# Changing a minibinder against a MarR family regulator

The target is a MarR family winged helix-turn-helix transcriptional regulator from Flavobacteriaceae.

Target sequence: MSEENLFKDEAKNWHARGYFKFLQVSGKVDVQLKKTLKEFGVTHSQLNVLNLLVKNHPNPLDAKTIKEKLIVPSPDLTRLLDRLVKKELVKRETCLDNRRKLDITVTDKGIELFYAAHSKAKKSVKNYFEDYISEEEARELFRILNKVQL

Starting binder sequence: QSEEEIEEVTEAFVKALQKEFGVDKVVAKNLGEADEEDFSKFLEIIAKRLGGEAEKKIAALKSDQKFNQLRTAAKKGDKDAAKELIALIAAVRQ

Predicted complex (target, then binder):
Amino acid sequence: MSEENLFKDEAKNWHARGYFKFLQVSGKVDVQLKKTLKEFGVTHSQLNVLNLLVKNHPNPLDAKTIKEKLIVPSPDLTRLLDRLVKKELVKRETCLDNRRKLDITVTDKGIELFYAAHSKAKKSVKNYFEDYISEEEARELFRILNKVQL
Amino acid sequence: QSEEEIEEVTEAFVKALQKEFGVDKVVAKNLGEADEEDFSKFLEIIAKRLGGEAEKKIAALKSDQKFNQLRTAAKKGDKDAAKELIALIAAVRQ
């Protein structure tokens, strides 16, 4: 089935055509990011959690706050955090002021791994798109997407 | 520069980062390939962890235009630049 046939009944709806093409491209980029992150032993969801913790470091976050701030939801944040703790990338401690609350912080190992993985992920995405679009077109794509309120 | 020469230089730099900064091989490899912005953030993190004189020496390296030029040349496989770069990194811990 060709791409032309897939989009034929949407020929006059450029918002829908753009959205479905974005989904296709996003899916291919995600496959490449998964391969890139494999050598670090972390998933994209884990990297997103590390990003939040690194940005807030040295101050802790609790699980509720992490869940609220994640751009891409994680359906099992508790299990995701357990894996990060097991890898010594994150620490969990009972909050001294509220024993029902857990303080979650990133470790030095977690910070170092985050910056290396984030750097590689950015390079991987850049390398993917450079074959297809110019830097000027990438800037325009970013500008257009920023019009959409999240 | 041949791909073999670039690989040799990269391996030497990665080993130096592991030895002198105490980072995992995977981290060192990817930081060796990192752009200027991300490498600078890495240096800030290592400076805070090591503290003391190492912190001061890393801060000086971070602002040193020659260090940045050596890093760029080493990434292209320049063996002389790589030797000098490794010596600068080793001096952080002395």
């Amino acid at each position: 089935m060709s791409e032309e046939n897939l989009f034929k009944d949407e020929a006059k709806n450029w918002h829908a055509r753009g959205y479905f093409k974005f989904l296709q491209v996003s899916g291919k980029v995600d496959v490449q990011l998964k391969k890139t992150l494999k050598e670090f032993g972390v998933t994209h969801s884990q990297l997103n959690v590390l990003n939040l913790l690194v940005k807030n470091h040295p101050n802790p976050l609790d699980a509720k706050t992490i869940k609220e701030k994640l751009i891409v939801p994680s359906p099992d944040l508790t299990r995701l955090l357990d894996r990060l703790v097991k890898k010594e990338l994150v620490k969990r401690e009972t909050c001294l002021d509220n024993r029902r609350k857990l303080d979650i912080t990133v470790t030095d190992k977690g910070i170092e791994l985050f910056y290396a993985a984030h750097s590689k992920a950015k390079k991987s995405v850049k390398n993917y798109f450079e074959d297809y679009i110019s830097e000027e077109e990438a800037r325009e794509l970013f500008r257009i997407l920023n019009k959409v309120q999240l | 520069q041949s791909e073999e020469e670039i690989e040799e230089v990269t391996e030497a730099f990665v080993k130096a980062l592991q030895k002198e900064f105490g980072v995992d091989k995977v981290v060192a490899k990817n930081l060796g390939e990192a752009d200027e912005e991300d490498f600078s953030k890495f240096l800030e993190i290592i400076a805070k962890r090591l503290g003391g004189e190492a912190e001061k020496k890393i801060a000086a390296l971070k602002s040193d235009q020659k260090f940045n030029q050596l890093r760029t040349a080493a990434k292209k496989g320049d063996k002389d630049a790589a030797k000098e770069l490794i010596a600068l990194i080793a001096a952080v811990r002395q």

All structures and binding effects described here come from computation, not measurement.

## Candidate 1: V26A and R49Y

The starting binder, our first working design, has no reliable placement on the target. V26A shortens a side chain in its helix 2, and R49Y swaps a positive charge for a ring in helix 3. Predicted affinity falls. The candidate also lacks a clear placement, so contacts cannot explain why.

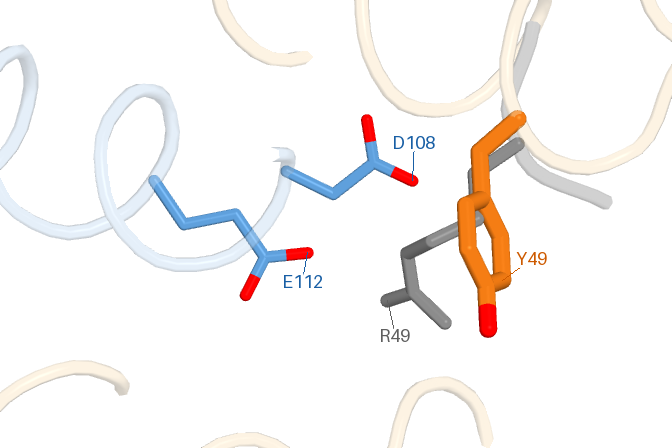
R49Y beside target Asp108 and Glu112, with the old side chain gray, the new one orange and target residues blue. Each close-up shows one of several predicted models, with close polar atoms joined by dashes; a bond that most other predictions lack is treated as absent in the text.

## Candidate 2: V27L and N30S

In helix 2, V27L enlarges a nonpolar side chain and N30S shortens a polar one; neither has a known partner. The pair weakens predicted binding. Docking remains uncertain, and both changes are dropped.

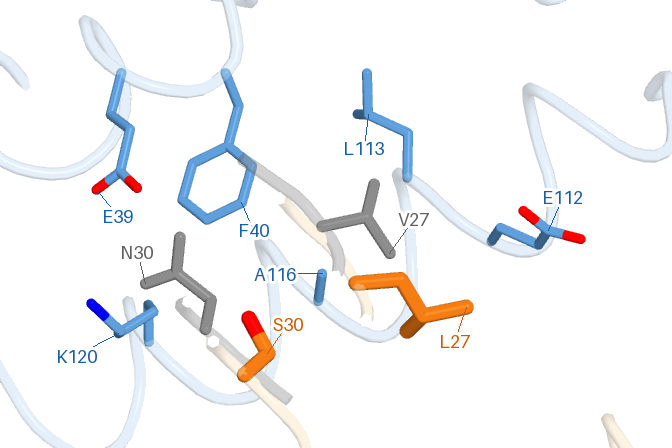
V27L and N30S with target Glu39, Phe40, Glu112, Leu113, Ala116 and Lys120.

## Candidate 3: V27T

V27T replaces a methyl group of binder Val27, still without defined contacts, with a hydroxyl. The modelled complex is less stable. No clear interface emerges to suggest a reason.

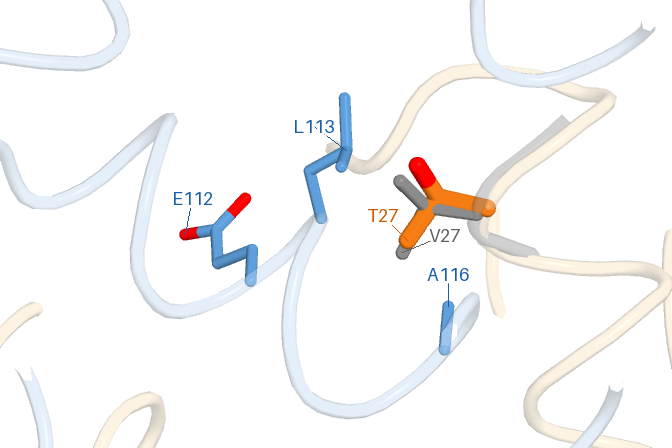
V27T with target Glu112, Leu113 and Ala116.

## Candidate 4: V23L

V23L lengthens binder Val23, which has no assigned partner, in the loop before helix 2. Binding is likely to be better, and this becomes the working design. The binder now docks in a defined way, although Leu23 only grazes target Glu112. So light a contact explains little; leucine may instead help position the neighboring helix.

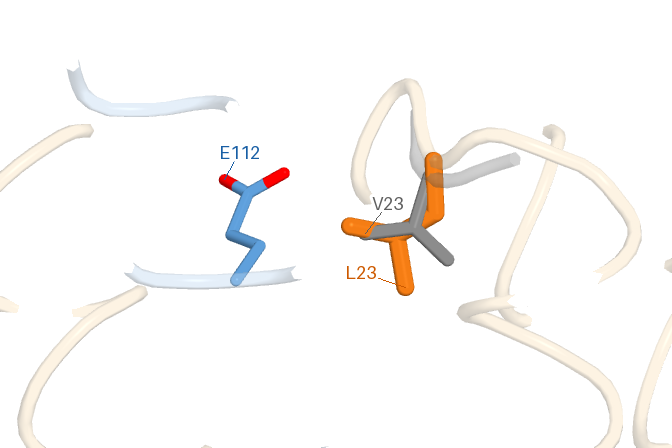
V23L beside target Glu112.

## Candidate 5: D38N

D38N neutralizes binder Asp38 in helix 3, which rests against and hydrogen-bonds to target Ser119 and forms a salt bridge with Lys122. Predicted target engagement is greatly reduced, and the defined docking is lost. Asparagine has nearly the same shape and can still hydrogen-bond, so the missing charge is the likely cause.

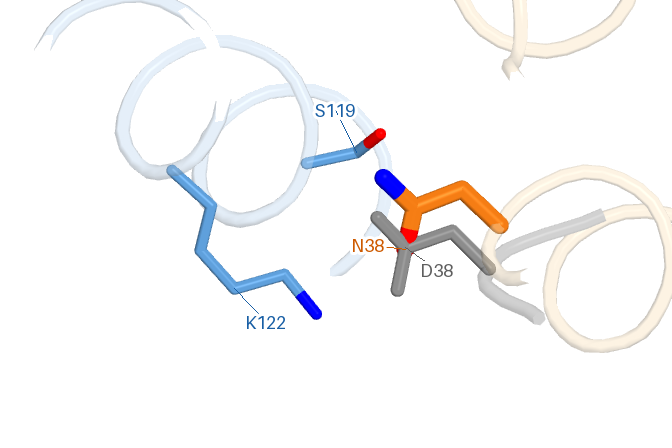
D38N, overlaid on the working design's pose, with target Ser119 and Lys122.

## Candidate 6: R49A

R49A truncates binder Arg49, which lies against target Asp108 and forms a salt bridge with Glu112. The candidate is predicted to be a much poorer binder, with no dependable placement. Alanine presumably lacks both the reach and the charge to engage this acidic patch.

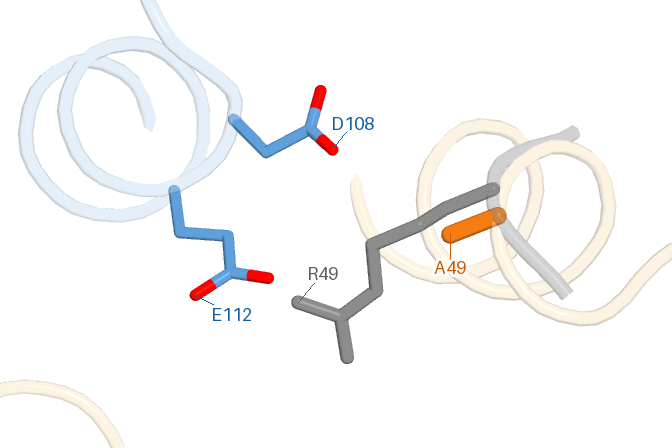
R49A with target Asp108 and Glu112.

## Candidate 7: R49H

R49H offers target Asp108 and Glu112 a polar ring in place of the same arginine. Computed affinity drops sharply, and docking again becomes uncertain. Histidine is shorter and mostly uncharged at neutral pH, so it probably cannot replace the salt bridge.

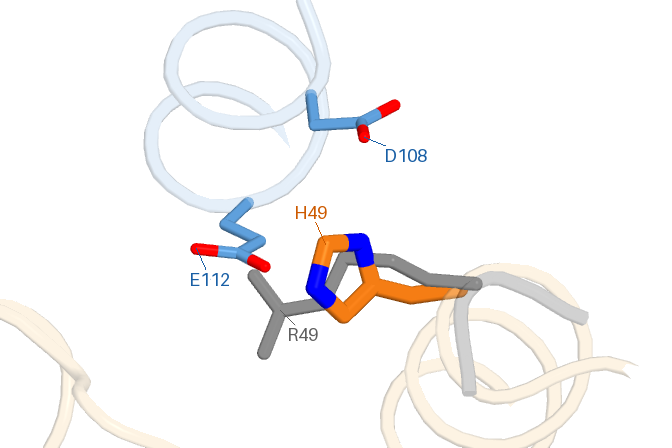
R49H with target Asp108 and Glu112.

## Candidate 8: N30D and F42H

N30D adds a negative charge to binder Asn30, which touches target Phe40 and hydrogen-bonds to Glu39 and Lys120. F42H makes a more polar ring of binder Phe42, which lies in helix 3 against target Glu112 and Tyr115. Together they greatly weaken predicted binding and leave the placement unresolved. Aspartate may repel Glu39, or histidine may provide too little nonpolar surface; the pair cannot separate these explanations.

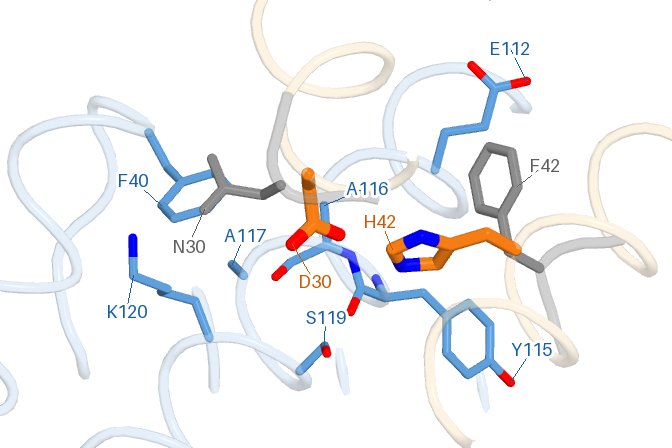
N30D and F42H, overlaid on the working design's pose, with target residues including Phe40, Glu112, Tyr115 and Lys120.

## Candidate 9: L23F and K29I

L23F enlarges the binder residue that grazes target Glu112, while K29I removes a positive charge in helix 2 near target Lys120. The modelled interface is far less stable and has no settled geometry. Any relief of charge repulsion is apparently outweighed, perhaps by the ring's bulk or by an exposed isoleucine.

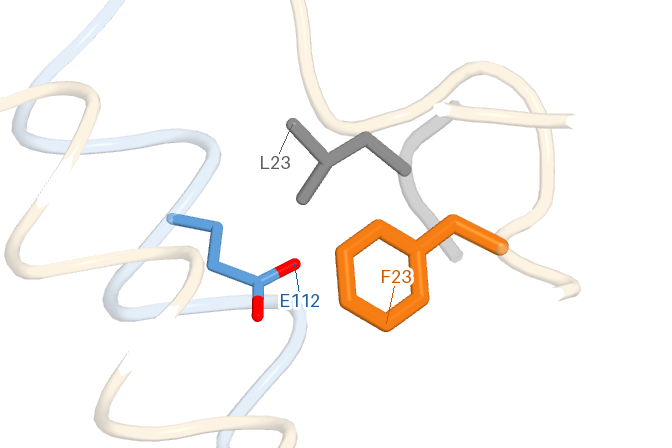
L23F, overlaid on the working design's pose, beside target Glu112.

## Candidate 10: D38E

D38E lengthens the binder's acidic partner for target Ser119 and Lys122. Binding is likely to be comparable, and the working design keeps Asp38. Glu38 retains the Ser119 hydrogen bond but pairs with target Lys123 instead, and binder Val27 loses contact with target Ala116. Set beside D38N, this suggests that charge matters more than exact length here.

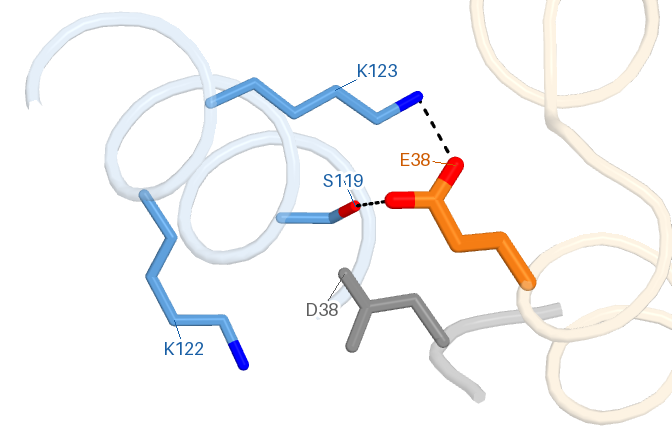
D38E with target Ser119, Lys122 and Lys123.

## Candidate 11: I45H

I45H puts a polar ring in place of binder Ile45, which sits in helix 3 against target Ile111 and Tyr115. Predicted engagement improves greatly, and the change is carried forward.

His45 keeps the Ile111 contact, gives up Tyr115, and reaches target Asp108 and Glu112, hydrogen-bonding to the latter. A ring that can both pack and donate a hydrogen bond seems well suited to this border between nonpolar and acidic surface.

The wider interface also shifts. Binder Leu31 settles against target Tyr115 and Ala116, and the backbone of binder Asp35 hydrogen-bonds to target Ser119. Binder Asp38 loses its hydrogen bond to that serine, and binder Val27 leaves target Ala116.

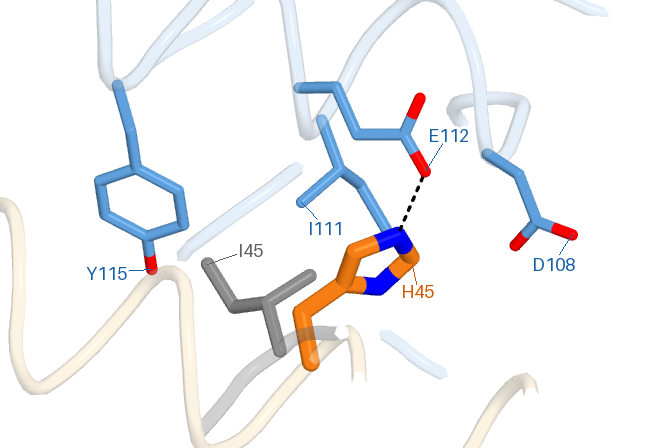
I45H with target Asp108, Ile111, Glu112 and Tyr115.

## Candidate 12: V9A, V27T and K41N

V9A trims a helix 1 residue with no lasting target contact. V27T alters a valine touching target Glu112 and Leu113, and K41N shortens a helix 3 lysine lying against target Tyr115. The candidate is predicted to be a poorer binder and is set aside. Asn41 keeps Tyr115, Thr27 keeps only Glu112, and Ala9 stays clear of the target. The lost Leu113 contact or looser packing within the binder could contribute, but no change is isolated.

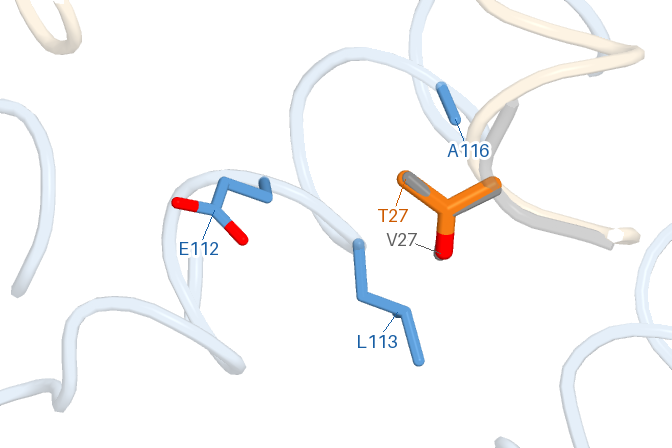
V27T with target Glu112, Leu113 and Ala116.

## Candidate 13: R49N

R49N places a short, neutral amide where binder Arg49 meets target Asp108 and Glu112. Predicted affinity declines. Asn49 hydrogen-bonds to Asp108, but the salt bridge disappears, and binder His45 also loses its hold on Glu112. Arginine therefore seems to support its neighbor as well as supplying charge.

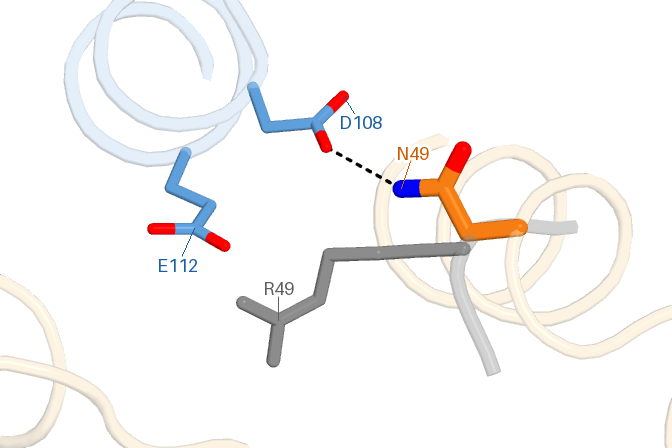
R49N with target Asp108 and Glu112.

## Candidate 14: V14A, V27T and I58V

V14A in helix 1 and I58V in helix 4 shrink residues with no persistent target contact. V27T again alters the valine against target Glu112 and Leu113. The combination strengthens predicted binding, and all three changes enter the working design.

Thr27 touches only Glu112, the other two remain off the interface, and binder Lys29 comes near the similarly charged target Lys120. These contacts do not explain the gain. Since V27T also appears in poorer candidates, its effect may depend on the surrounding sequence.

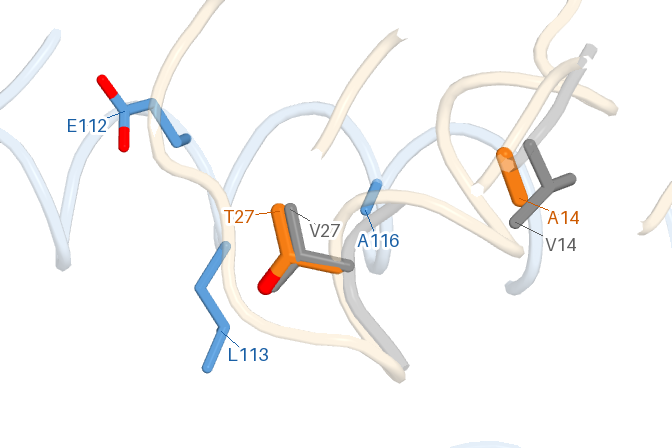
V27T and V14A, with target Glu112, Leu113 and Ala116.

## Candidate 15: D35G, K41W and R49E

D35G removes a loop side chain that forms a salt bridge with target Lys122; its backbone bonds to Ser119. K41W adds bulk against target Tyr115, and R49E reverses the charge facing target Asp108 and Glu112. The modelled interface is much less stable, with no trustworthy placement. Repulsion at position 49 would fit the earlier arginine replacements, though the other changes may also contribute.

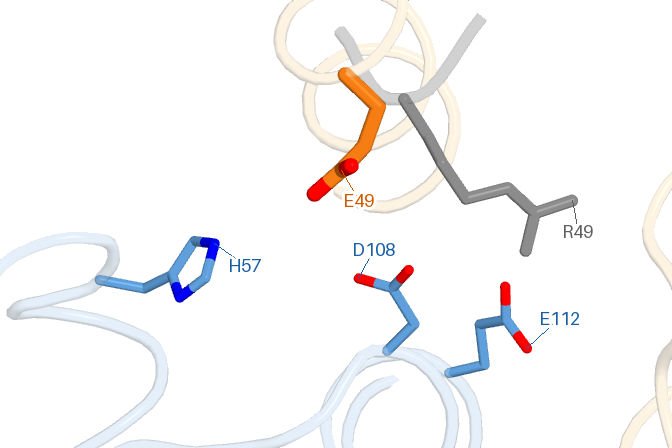
R49E with target His57, Asp108 and Glu112.

## Candidate 16: L23Q, N30E and K41Q

L23Q makes the binder's loop contact with target Glu112 polar. N30E adds charge to a residue that now touches target Phe40 and Ala116 and hydrogen-bonds to Lys120. K41Q neutralizes the lysine against target Tyr115. Binding is likely to be far poorer, and docking becomes indeterminate. As with N30D, an acid near target Glu39 is a possible cause, but neither is tested alone.

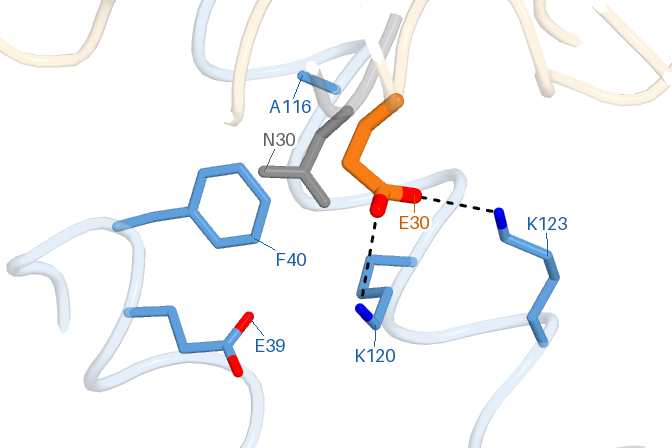
N30E with target Glu39, Phe40, Ala116, Lys120 and Lys123.

## Candidate 17: N30Q, E37D and K41A

N30Q lengthens the binder amide at target Phe40, Ala116 and Lys120. In helix 3, E37D shortens a salt-bridge partner of target Lys122, and K41A truncates the lysine against target Tyr115. Predicted engagement is greatly reduced.

Gln30 keeps its partners and adds a hydrogen bond to target Glu39, Ala41 still touches Tyr115, and binder Arg49 gains a salt bridge to target Asp108. However, Asp37 only brushes Lys122, and binder Val26 loses contact with target Glu39 and Phe40. These losses plausibly outweigh the new bonds, even though binder Lys29 also moves away from target Lys120.

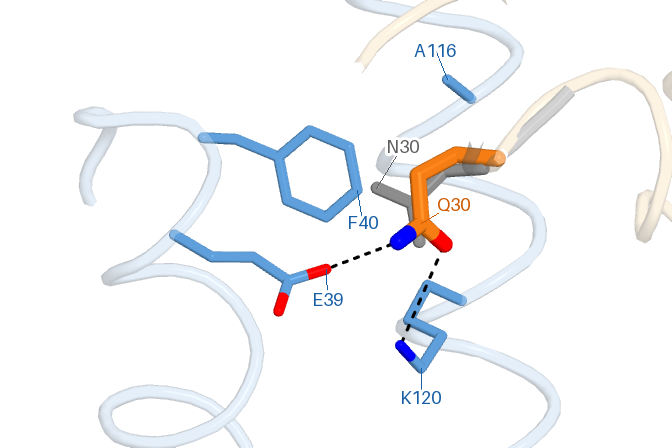
N30Q with target Glu39, Phe40, Ala116 and Lys120.

## Candidate 18: K41N and A59L

K41N shortens and neutralizes the binder residue against target Tyr115, while A59L enlarges a helix 4 residue with no stable target contact. The candidate is predicted to be a better binder, and both changes are kept. Asn41 still meets Tyr115 and Leu59 stays off the interface, so the contacts offer no clear reason. Leucine might stabilize the binder's own fold, but neither change can be credited alone.

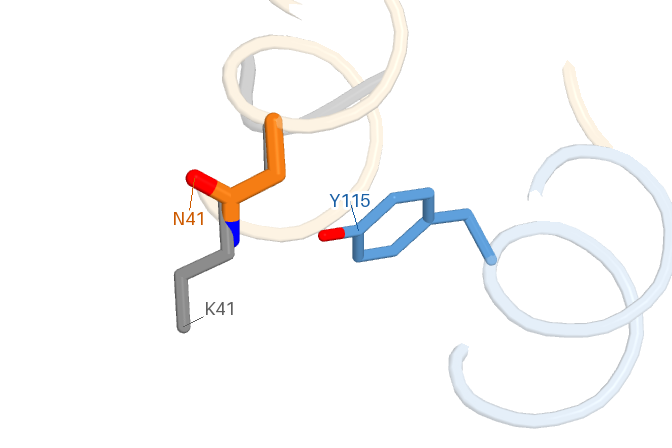
K41N beside target Tyr115.

## The resulting design

Candidate 18 is the best overall, with a confidently modelled interface and far better predicted binding than the start. It carries V14A, V23L, V27T, K41N, I45H, I58V and A59L.

Final binder sequence: QSEEEIEEVTEAFAKALQKEFGLDKVTAKNLGEADEEDFSNFLEHIAKRLGGEAEKKVLALKSDQKFNQLRTAAKKGDKDAAKELIALIAAVRQ

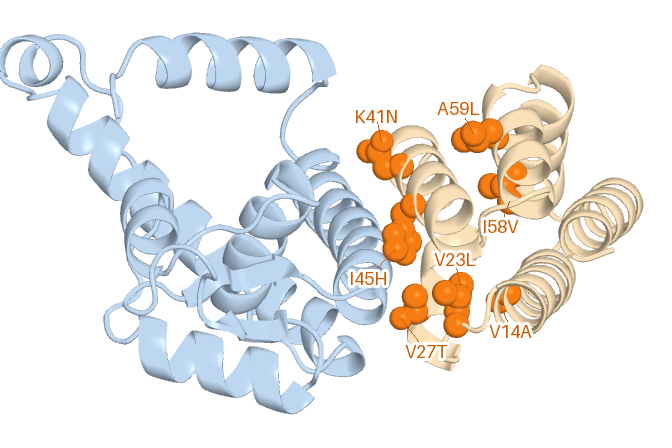
The final complex, with the target pale blue, the binder pale orange and side chains that differ from the start as orange spheres.

## What this target wants from a binder

The predictions favor binder helices 2 and 3 lying across a helical target surface that is acidic at one end and basic at the other. At the acidic end, target Asp108 and Glu112 favor a long, positive Arg49 and a hydrogen-bonding His45, which also covers target Ile111. Leucine is preferred to valine at nearby binder position 23.

At the basic end, the models favor a negative charge at binder position 38, with aspartate and glutamate performing similarly. In the final design, binder Asp35, Glu37 and Asp38 all pair with target Lys122, and Asp38 also hydrogen-bonds to target His118 and the Ser119 backbone.

Between the ends, the favored design places nonpolar Leu31 and Phe42, along with Asn41, against target Tyr115. Binder Val26 and Asn30 cover target Phe40, and the small, neutral Asn30 hydrogen-bonds to target Lys120.

The predictions argue most clearly against replacing Arg49 or neutralizing position 38. Replacing Asn30, shortening Glu37 and putting histidine at position 42 also look unfavorable, although that evidence comes only from combined changes.